Nanobody recognition of a bacterial S4 domain-containing protein

The target is an RNA-binding S4 domain-containing protein from bacteria, and the sequence used may be a single domain of it. Every structure and every verdict on binding here comes from computation, not from experiment.

Target sequence: MSVRIDKFVWFTRLAKTRSIATEQVKKGKVKLNGVSVKPAREVKEGDEIGIVKHTSVFTYKVKALLNNRVGAKLVEDYLIDTTNPEELEKYKTYQTAQSAYRHRGTGKPSKKDRRELDAFLKRKF

Starting nanobody sequence: QVQLVESGGGLVQAGGSLRLSCAASGSISSFNIMGWYRQAPGKQREVVATSYRNGVTKYADSVKGRFTISRDNDKNTVDLQMNNLKPEDTADYYCRAETFFLGLPSRDYWGQGTQVTVSS

Computed backbone of the complex, before any changes:
């Protein structure tokens, strides 16, 4: 079985639509084994796919190939998450800053939002 | 469906040791974070130790140097070796396993808990 990387990222829900998948590959926001590739580049089992979101890179090893978009519960049959924990923390910090920015002009973050941030940060110790 | 099953709790004298074990049963999943939490009577649940898939570990200050978390990614197990136990370590201990997808929380599982009682 051969699968283009732009289809593969759509099939595994790493991109929301087929168009977005192709666009993200063209923009270099999808890496194959650490490098930018063309959308038609084929993916193999054992390859590493990197998804760039803002300053964070989320990485997944290809566990198996597929020929159709699958439901979220099935994605883990095809991907192994190899993301460095530092990338998860960096992304959470970015998201927290974005949430605070949105609330600045209209009000305070909720007590729930603050508790969730505090719990996340305390996990870091 | 994934179930987390804890074992190894019990009664121990201060200064003693226990080893807690947690195994994921059911469909095999790859977890980003596995860890141990505890809740003492009348207190909020708190994080004790976490282990990331890549081998990074983190500990609450109150247990550093005494507790060691270890993880087997192939078996989806996480253990907590607890040495030099103190009465303040008395709590229900819970296993937790988490996944993320593109940085967002995805799956979050808790075990039923195992009781640890440390007598003085």
């Amino acid at each position: 079985m051969s699968v283009r990387i732009d289809k593969f990222v759509w099939f595994t829900r790493l991109a929301k639509t087929r168009s977005i998948a192709t666009e993200q590959v063209k923009k270099g926001k999808v890496k194959l084994n650490g490098v930018s590739v063309k959308p038609a580049r084929e993916v193999k089992e054992g390859d590493e796919i990197g998804i760039v979101k803002h300053t964070s890179v989320f990485t997944y090893k290809v566990k198996a190939l597929l020929n159709n978009r699958v439901g979220a519960k099935l994605v883990e049959d095809y991907l192994i998450d190899t993301t460095n924990p530092e990338e998860l923390e960096k992304y959470k910090t970015y998201q927290t800053a974005q949430s605070a920015y949105r609330h600045r002009g209209t009000g305070k973050p909720s007590k729930k939002d603050r508790r969730e941030l505090d719990a996340f940060l305390k996990r870091k110790f | 469906q994934v179930q987390l099953v804890e074992s190894g709790g019990g009664l121990v004298q201060a200064g003693g040791s226990l080893r807690l074990s947690c195994a994921a049963s059911g469909s095999i999943s790859s977890f980003n974070i596995m860890g141990w939490y505890r809740q003492a009577p009348g207190k909020q649940r708190e994080v004790v130790a976490t282990s990331y898939r890549n081998g990074v570990t983190k500990y609450a200050d109150s247990v550093k140097g005494r507790f060691t978390i270890s993880r087997d990614n192939d078996k989806n197990t996480v253990d907590l070796q607890m040495n030099n136990l103190k009465p303040e370590d008395t709590a229900d201990y819970y296993c937790r396993a988490e996944t993320f997808f593109l940085g967002l929380p995805s799956r979050d599982y808790w075990g039923q808990g195992t009781q640890v009682t440390v007598s003085s």

Residues are numbered sequentially along each chain, not by an antibody scheme.

The starting design is modelled with all three CDR loops on the target. In CDR3, F101 lies against the target's R13, L14, Y60 and V75, L102 against L14, I51 and Y60, and F100 against L88. The binder's E98 and R107 form salt bridges with the target's R123 and E76. N32 of CDR1 hydrogen-bonds to the target's D81, CDR2 rests on I80 and P85, and framework residues meet the terminal F125. Each candidate is made from the best design so far, called the reference, and compared with it. Mutations are always in the binder.

1. The candidate changes R to S at position 53 and N to L at position 54, both in CDR2. R53 lies on the target's I80 and hydrogen-bonds to the backbone of D81, while N54 rests on P85. The pair is predicted to be harmful, so the starting design remains the reference. The binder shifts, leaving S53 only grazing the target's D81 and L54 against T82. Serine is probably too short to cover I80, though either mutation could be responsible.

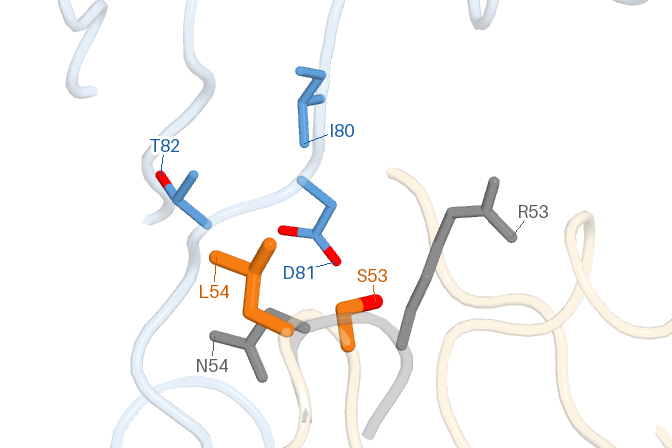
R to S at position 53 and N to L at position 54 near the target's I80, D81 and T82, with old side chains in gray (laid onto the new pose), new ones in orange and target residues in blue. These views use one predicted model apiece and draw its polar contacts as dashes; the discussion ignores those that don't recur across predictions.

2. Three mutations come together: K to T at position 58 in CDR2, and F to L at position 100 and L to S at position 102 in CDR3. K58 pairs with the target's E89 and touches F125, F100 contacts L88, and L102 nestles among L14, I51 and Y60. The combination is predicted to be very harmful and is discarded. No reliable pose emerges. Placing a small polar serine in a hydrophobic site is a plausible cause, but the three effects cannot be separated.

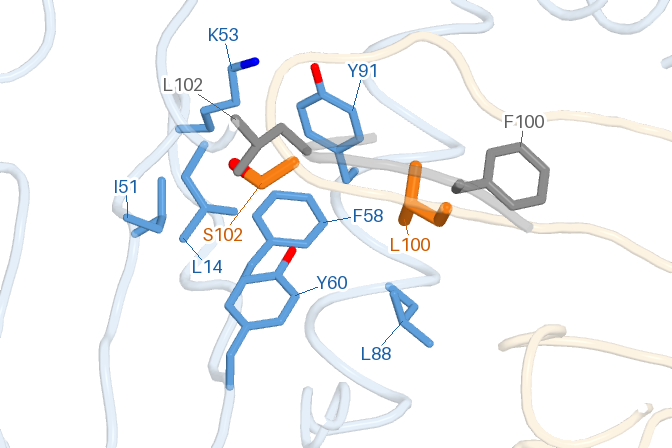
F to L at position 100 and L to S at position 102, with target residues including L14, I51, Y60 and L88.

3. Here the mutations are R to T at position 53 and R to V at position 107. The first arginine covers the target's I80, and the second, in CDR3, pairs with E76. Together they are predicted to be harmful, and the reference stands. In a shifted pose, T53 only brushes the target's D81 and V107 finds no lasting partner. Neither short side chain seems able to replace the reach of arginine, and valine cannot form a salt bridge.

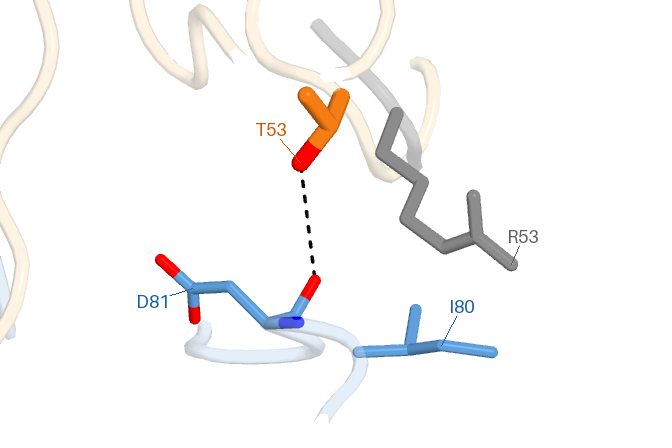
R to T at position 53 beside the target's I80 and D81.

4. This candidate carries N to Y at position 32 in CDR1 and E to D at position 98 in CDR3. N32 hydrogen-bonds to the target's D81, and E98 pairs with R123. The predicted effect is severely harmful, and neither mutation is kept. The complex cannot be modelled with confidence. Tyrosine may be too bulky for the asparagine's place, or the shorter aspartate may fall short of its partner.

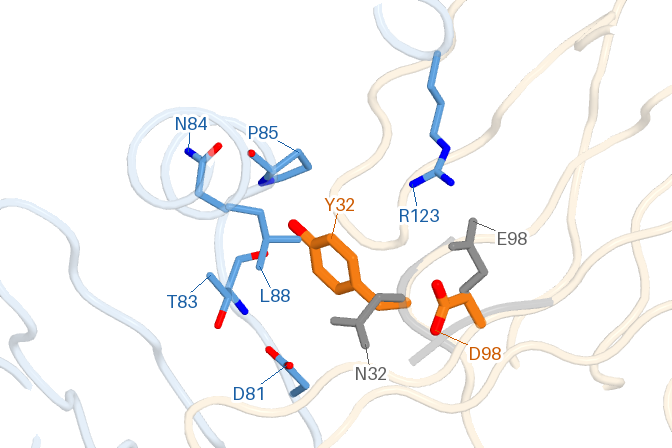
N to Y at position 32 and E to D at position 98, laid onto the earlier pose near the target's D81, T83 and R123.

5. The mutations are S to Q at position 30 in CDR1 and R to Y at position 53. S30 only skims the target's E76, while R53 meets I80 and the backbone of D81. This pair is predicted to be helpful, and the candidate becomes the reference. Y53 spreads over the target's I80 and T82, and the binder's N32 gains hydrogen bonds to the backbone of D81 and T83. Q30 remains marginal. A broad ring plausibly covers the edge of this strand better than serine or threonine can, although tyrosine is not tested alone.

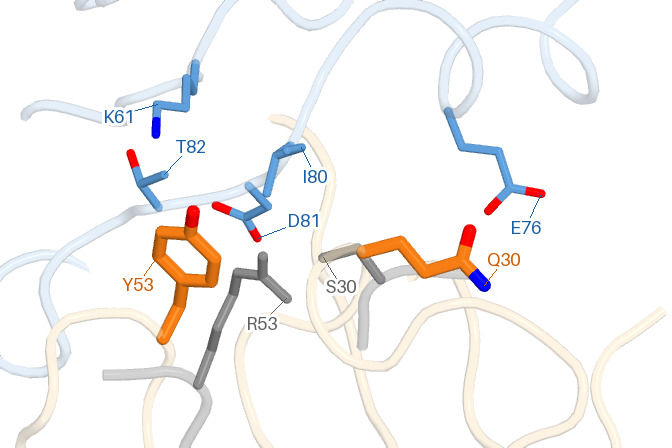
S to Q at position 30 and R to Y at position 53, with the target's E76, I80, D81 and T82.

6. A single mutation, N to D at position 54, alters a residue in light contact with the target's N84 and P85. It is predicted to be strongly harmful, and asparagine stays. D54 holds no steady contact, and the binder's V56 loses its hold on P85. Since the two side chains are nearly the same shape, charge is the likely explanation: this stretch of the target is already rich in acidic residues.

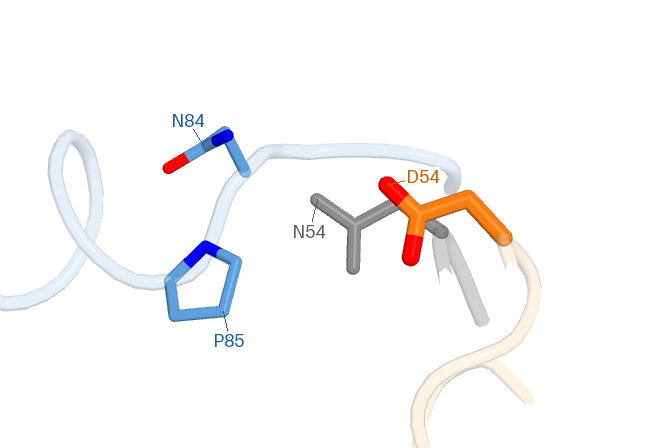
N to D at position 54 near the target's N84 and P85.

7. Next comes Y to H at position 52, where the CDR2 tyrosine lies against the target's P85. The mutation is predicted to be very harmful, leaving the reference unchanged. No trustworthy pose is found. Proline stacks well on aromatic rings, and the smaller, more polar histidine may offer it a poorer surface.

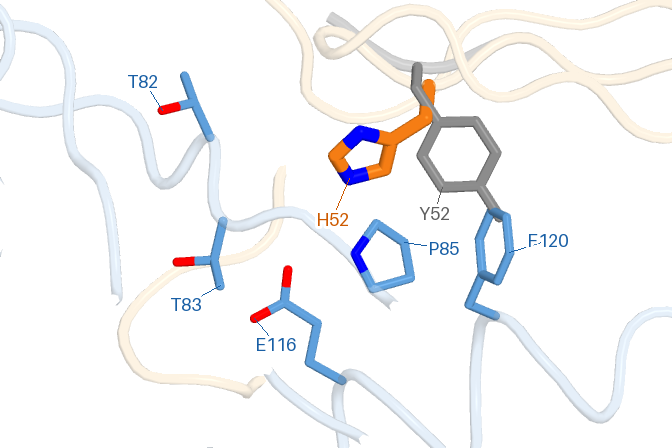
Y to H at position 52, with target residues including T82, T83 and P85.

8. The candidate changes L to A at position 104 in CDR3, where leucine makes only glancing contact with the target's Y91 and Q95. Alanine is predicted to be helpful and enters the new reference. A104 sits in a different place, against the target's A72 and V75. The binder's T99 gains contact with D81 and F100 with F58, while F101 leaves R13 and L14. The smaller side chain appears to let the loop settle differently, with a methyl group fitting against the target's helix.

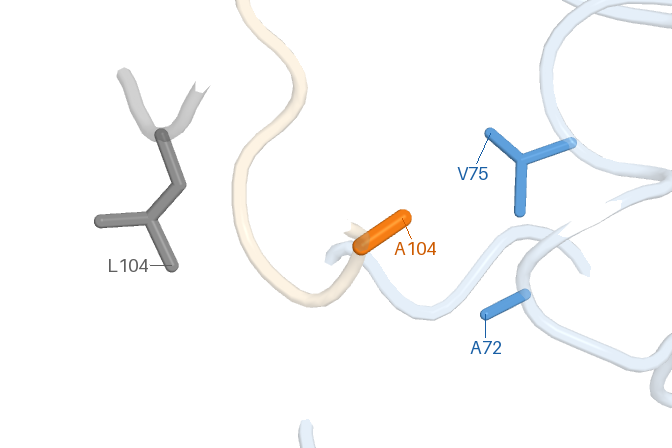
L to A at position 104 beside the target's A72 and V75, with the old binder laid onto the new pose.

9. Two CDR3 mutations are combined, F to L at position 101 and Y to F at position 109. F101 now sits among the target's Y60, V75, E76 and L79, whereas Y109 has no stable contact. The result is predicted to be strongly harmful, and both are dropped. L101 keeps the target's Y60 and E76 and touches D81, but misses V75 and L79, and the backbone hydrogen bond from the binder's F100 to Y60 disappears. F109 stays clear of the target, so an underfilled site at position 101 is the likelier cause.

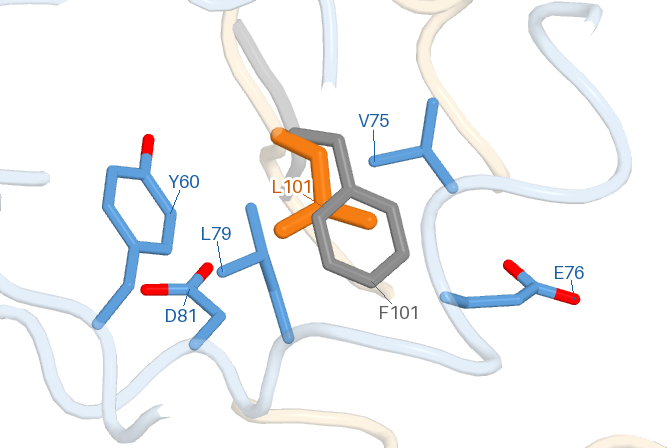
F to L at position 101 among the target's Y60, V75, E76, L79 and D81.

10. The mutation is L to M at position 102. Leucine contacts the target's I51 and F58, and its backbone hydrogen-bonds to Y60. Methionine is predicted to be very harmful and is not adopted. M102 lies against the target's L14 instead, and the binder's T99 and F100 lose interactions with D81 and Y60, respectively. Hydrophobicity alone seems insufficient, as the flexible, unbranched chain does not seat the loop in the same way.

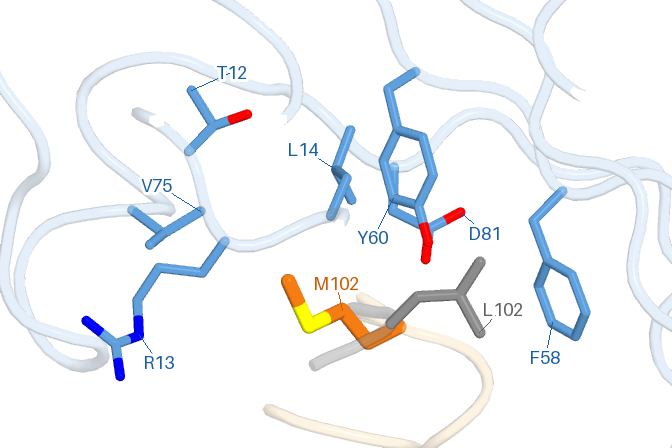
L to M at position 102, with target residues including L14, F58 and Y60.

11. This candidate pairs P to L at position 105 with Y to F at position 109. P105, in CDR3, just reaches the target's A72, and Y109 has no regular partner. The pair is predicted to be harmful, so the reference holds. Neither new residue keeps a contact with the target, and the contacts do little to explain the result. Proline may help to hold the loop in shape.

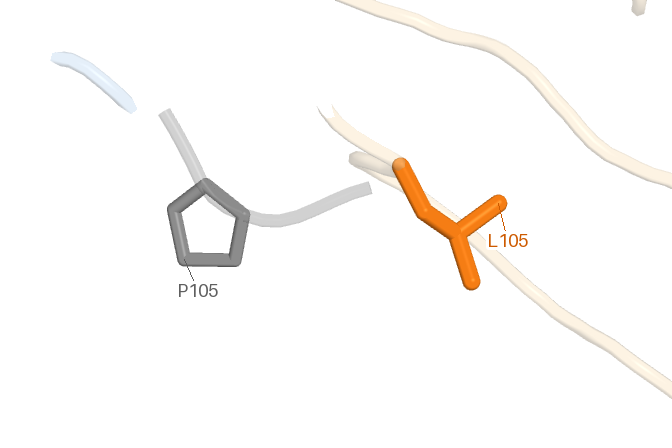
P to L at position 105, with the old binder laid onto the new pose and no target residue close enough to be drawn.

12. The candidate makes L to I at position 102, replacing the leucine that rests on the target's I51 and F58 with its isomer. The prediction is a strongly harmful change, and leucine is retained. I102 contacts the target's I51, K53, F58 and Y60, but the backbone hydrogen bond to Y60 is absent, and the binder's A104 comes away from V75. Branching next to the backbone may distort the loop, so touching more residues need not mean a better fit.

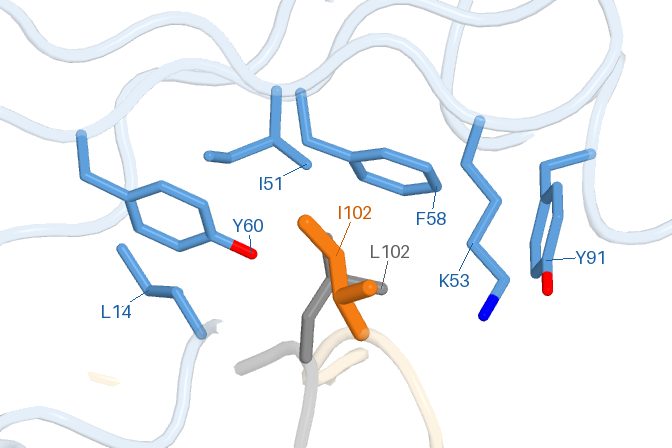
L to I at position 102 among the target's I51, K53, F58 and Y60.

13. With F to R at position 101, a charged side chain replaces the ring that contacts the target's Y60, V75, E76 and L79. This is predicted to be severely harmful, and F101 stays. The model gives no dependable placement of the binder. Although the target's E76 offers an opposite charge, the site is mostly nonpolar and probably accommodates arginine poorly.

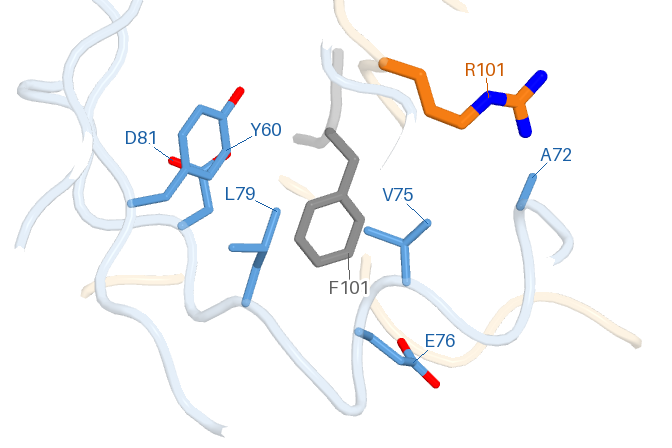
F to R at position 101, with target residues including Y60, V75, E76 and L79.

14. The mutations are K to E at position 58, F to L at position 100 and G to Y at position 103. K58 rests on the target's F125, F100 contacts F58, L88 and Y91, and G103 hardly reaches R13. The set is predicted to be helpful, and all three pass into the reference. The pose shifts. Y103 lies along the target's R13, L14, A15 and K16, hydrogen-bonds to K53, and forms a backbone-to-backbone hydrogen bond with R13. L100 meets the target's F58, L117 and F120 while preserving the backbone bonds to Y60 and D81. E58 only grazes P85, and the binder's L102 gives up its backbone bond to Y60. The added tyrosine surface is an attractive explanation, but no mutation is isolated. Leucine at position 100 also appears in candidate 2, so its value cannot be read from that outcome.

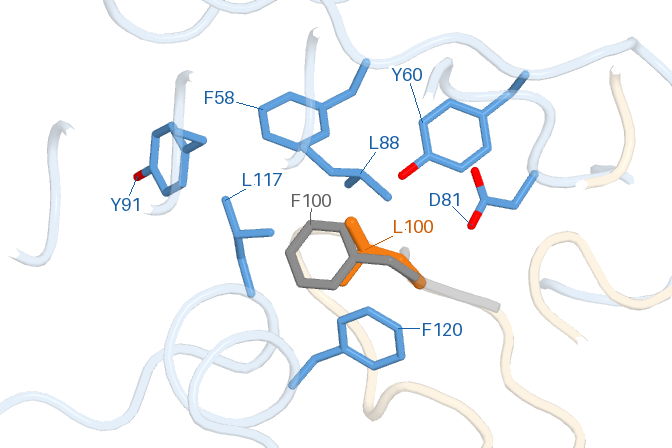
F to L at position 100, with the target's F58, Y60, D81, L88, Y91, L117 and F120.

15. The candidate combines F to D at position 101 with R to Q at position 107. F101 occupies the site formed by the target's Y60, V75, E76 and L79, while R107 pairs with E76 and hydrogen-bonds to the backbone of A72 and K73. The two are predicted to be very harmful, and the reference is kept. No convincing pose results. Aspartate would bring negative charge into a largely nonpolar site beside E76, just as glutamine removes that residue's positive partner.

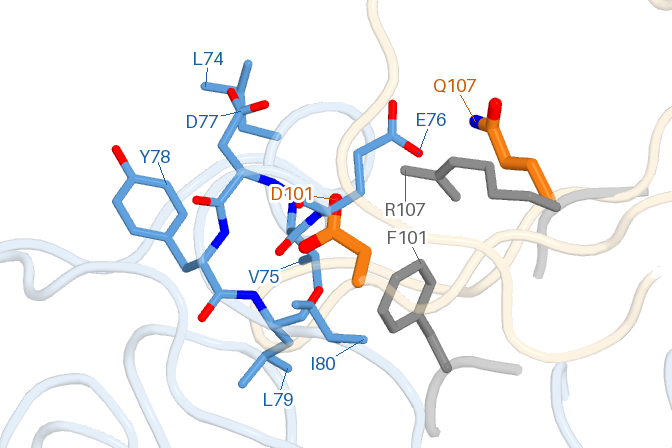
F to D at position 101 and R to Q at position 107, laid onto the earlier pose near the target's V75, E76 and L79.

The best design overall is candidate 14, which is predicted to bind far better than the start and has a confidently modelled interface. It carries Q30, Y53, E58, L100, Y103 and A104.

Final nanobody sequence: QVQLVESGGGLVQAGGSLRLSCAASGSISQFNIMGWYRQAPGKQREVVATSYYNGVTEYADSVKGRFTISRDNDKNTVDLQMNNLKPEDTADYYCRAETLFLYAPSRDYWGQGTQVTVSS

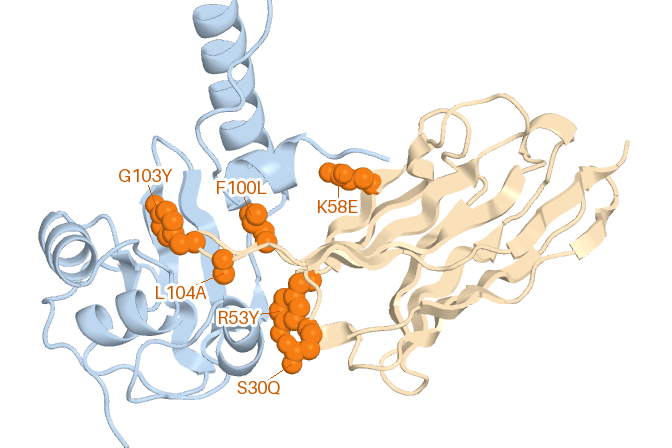
The whole final complex, with the target in pale blue, the binder in pale orange and the side chains that differ from the start as orange spheres.

The predictions favor an interface carried by CDR3, with closely matched nonpolar shapes at its center. They favor phenylalanine at position 101, against the target's Y60, V75 and L79, and leucine at position 102, among L14, I51, F58 and Y60. Around these, the best design places leucine at position 100 toward the target's L117 and F120, tyrosine at position 103 along R13 to K16, alanine at position 104 against A72 and V75, and arginine at position 107 beside E76. The supporting loops supply tyrosines at positions 52 and 53 for the target's P85, I80 and T82, and neutral asparagines at positions 32 and 54 for hydrogen bonds to D81 and N84. The clearest things to avoid, each tested alone, are histidine at position 52, aspartate at position 54, arginine at position 101, and methionine or isoleucine at position 102. With less certainty, because they come with other mutations, the predictions also disfavor short side chains at position 53, leucine or aspartate at position 101, and the loss of P105 or R107.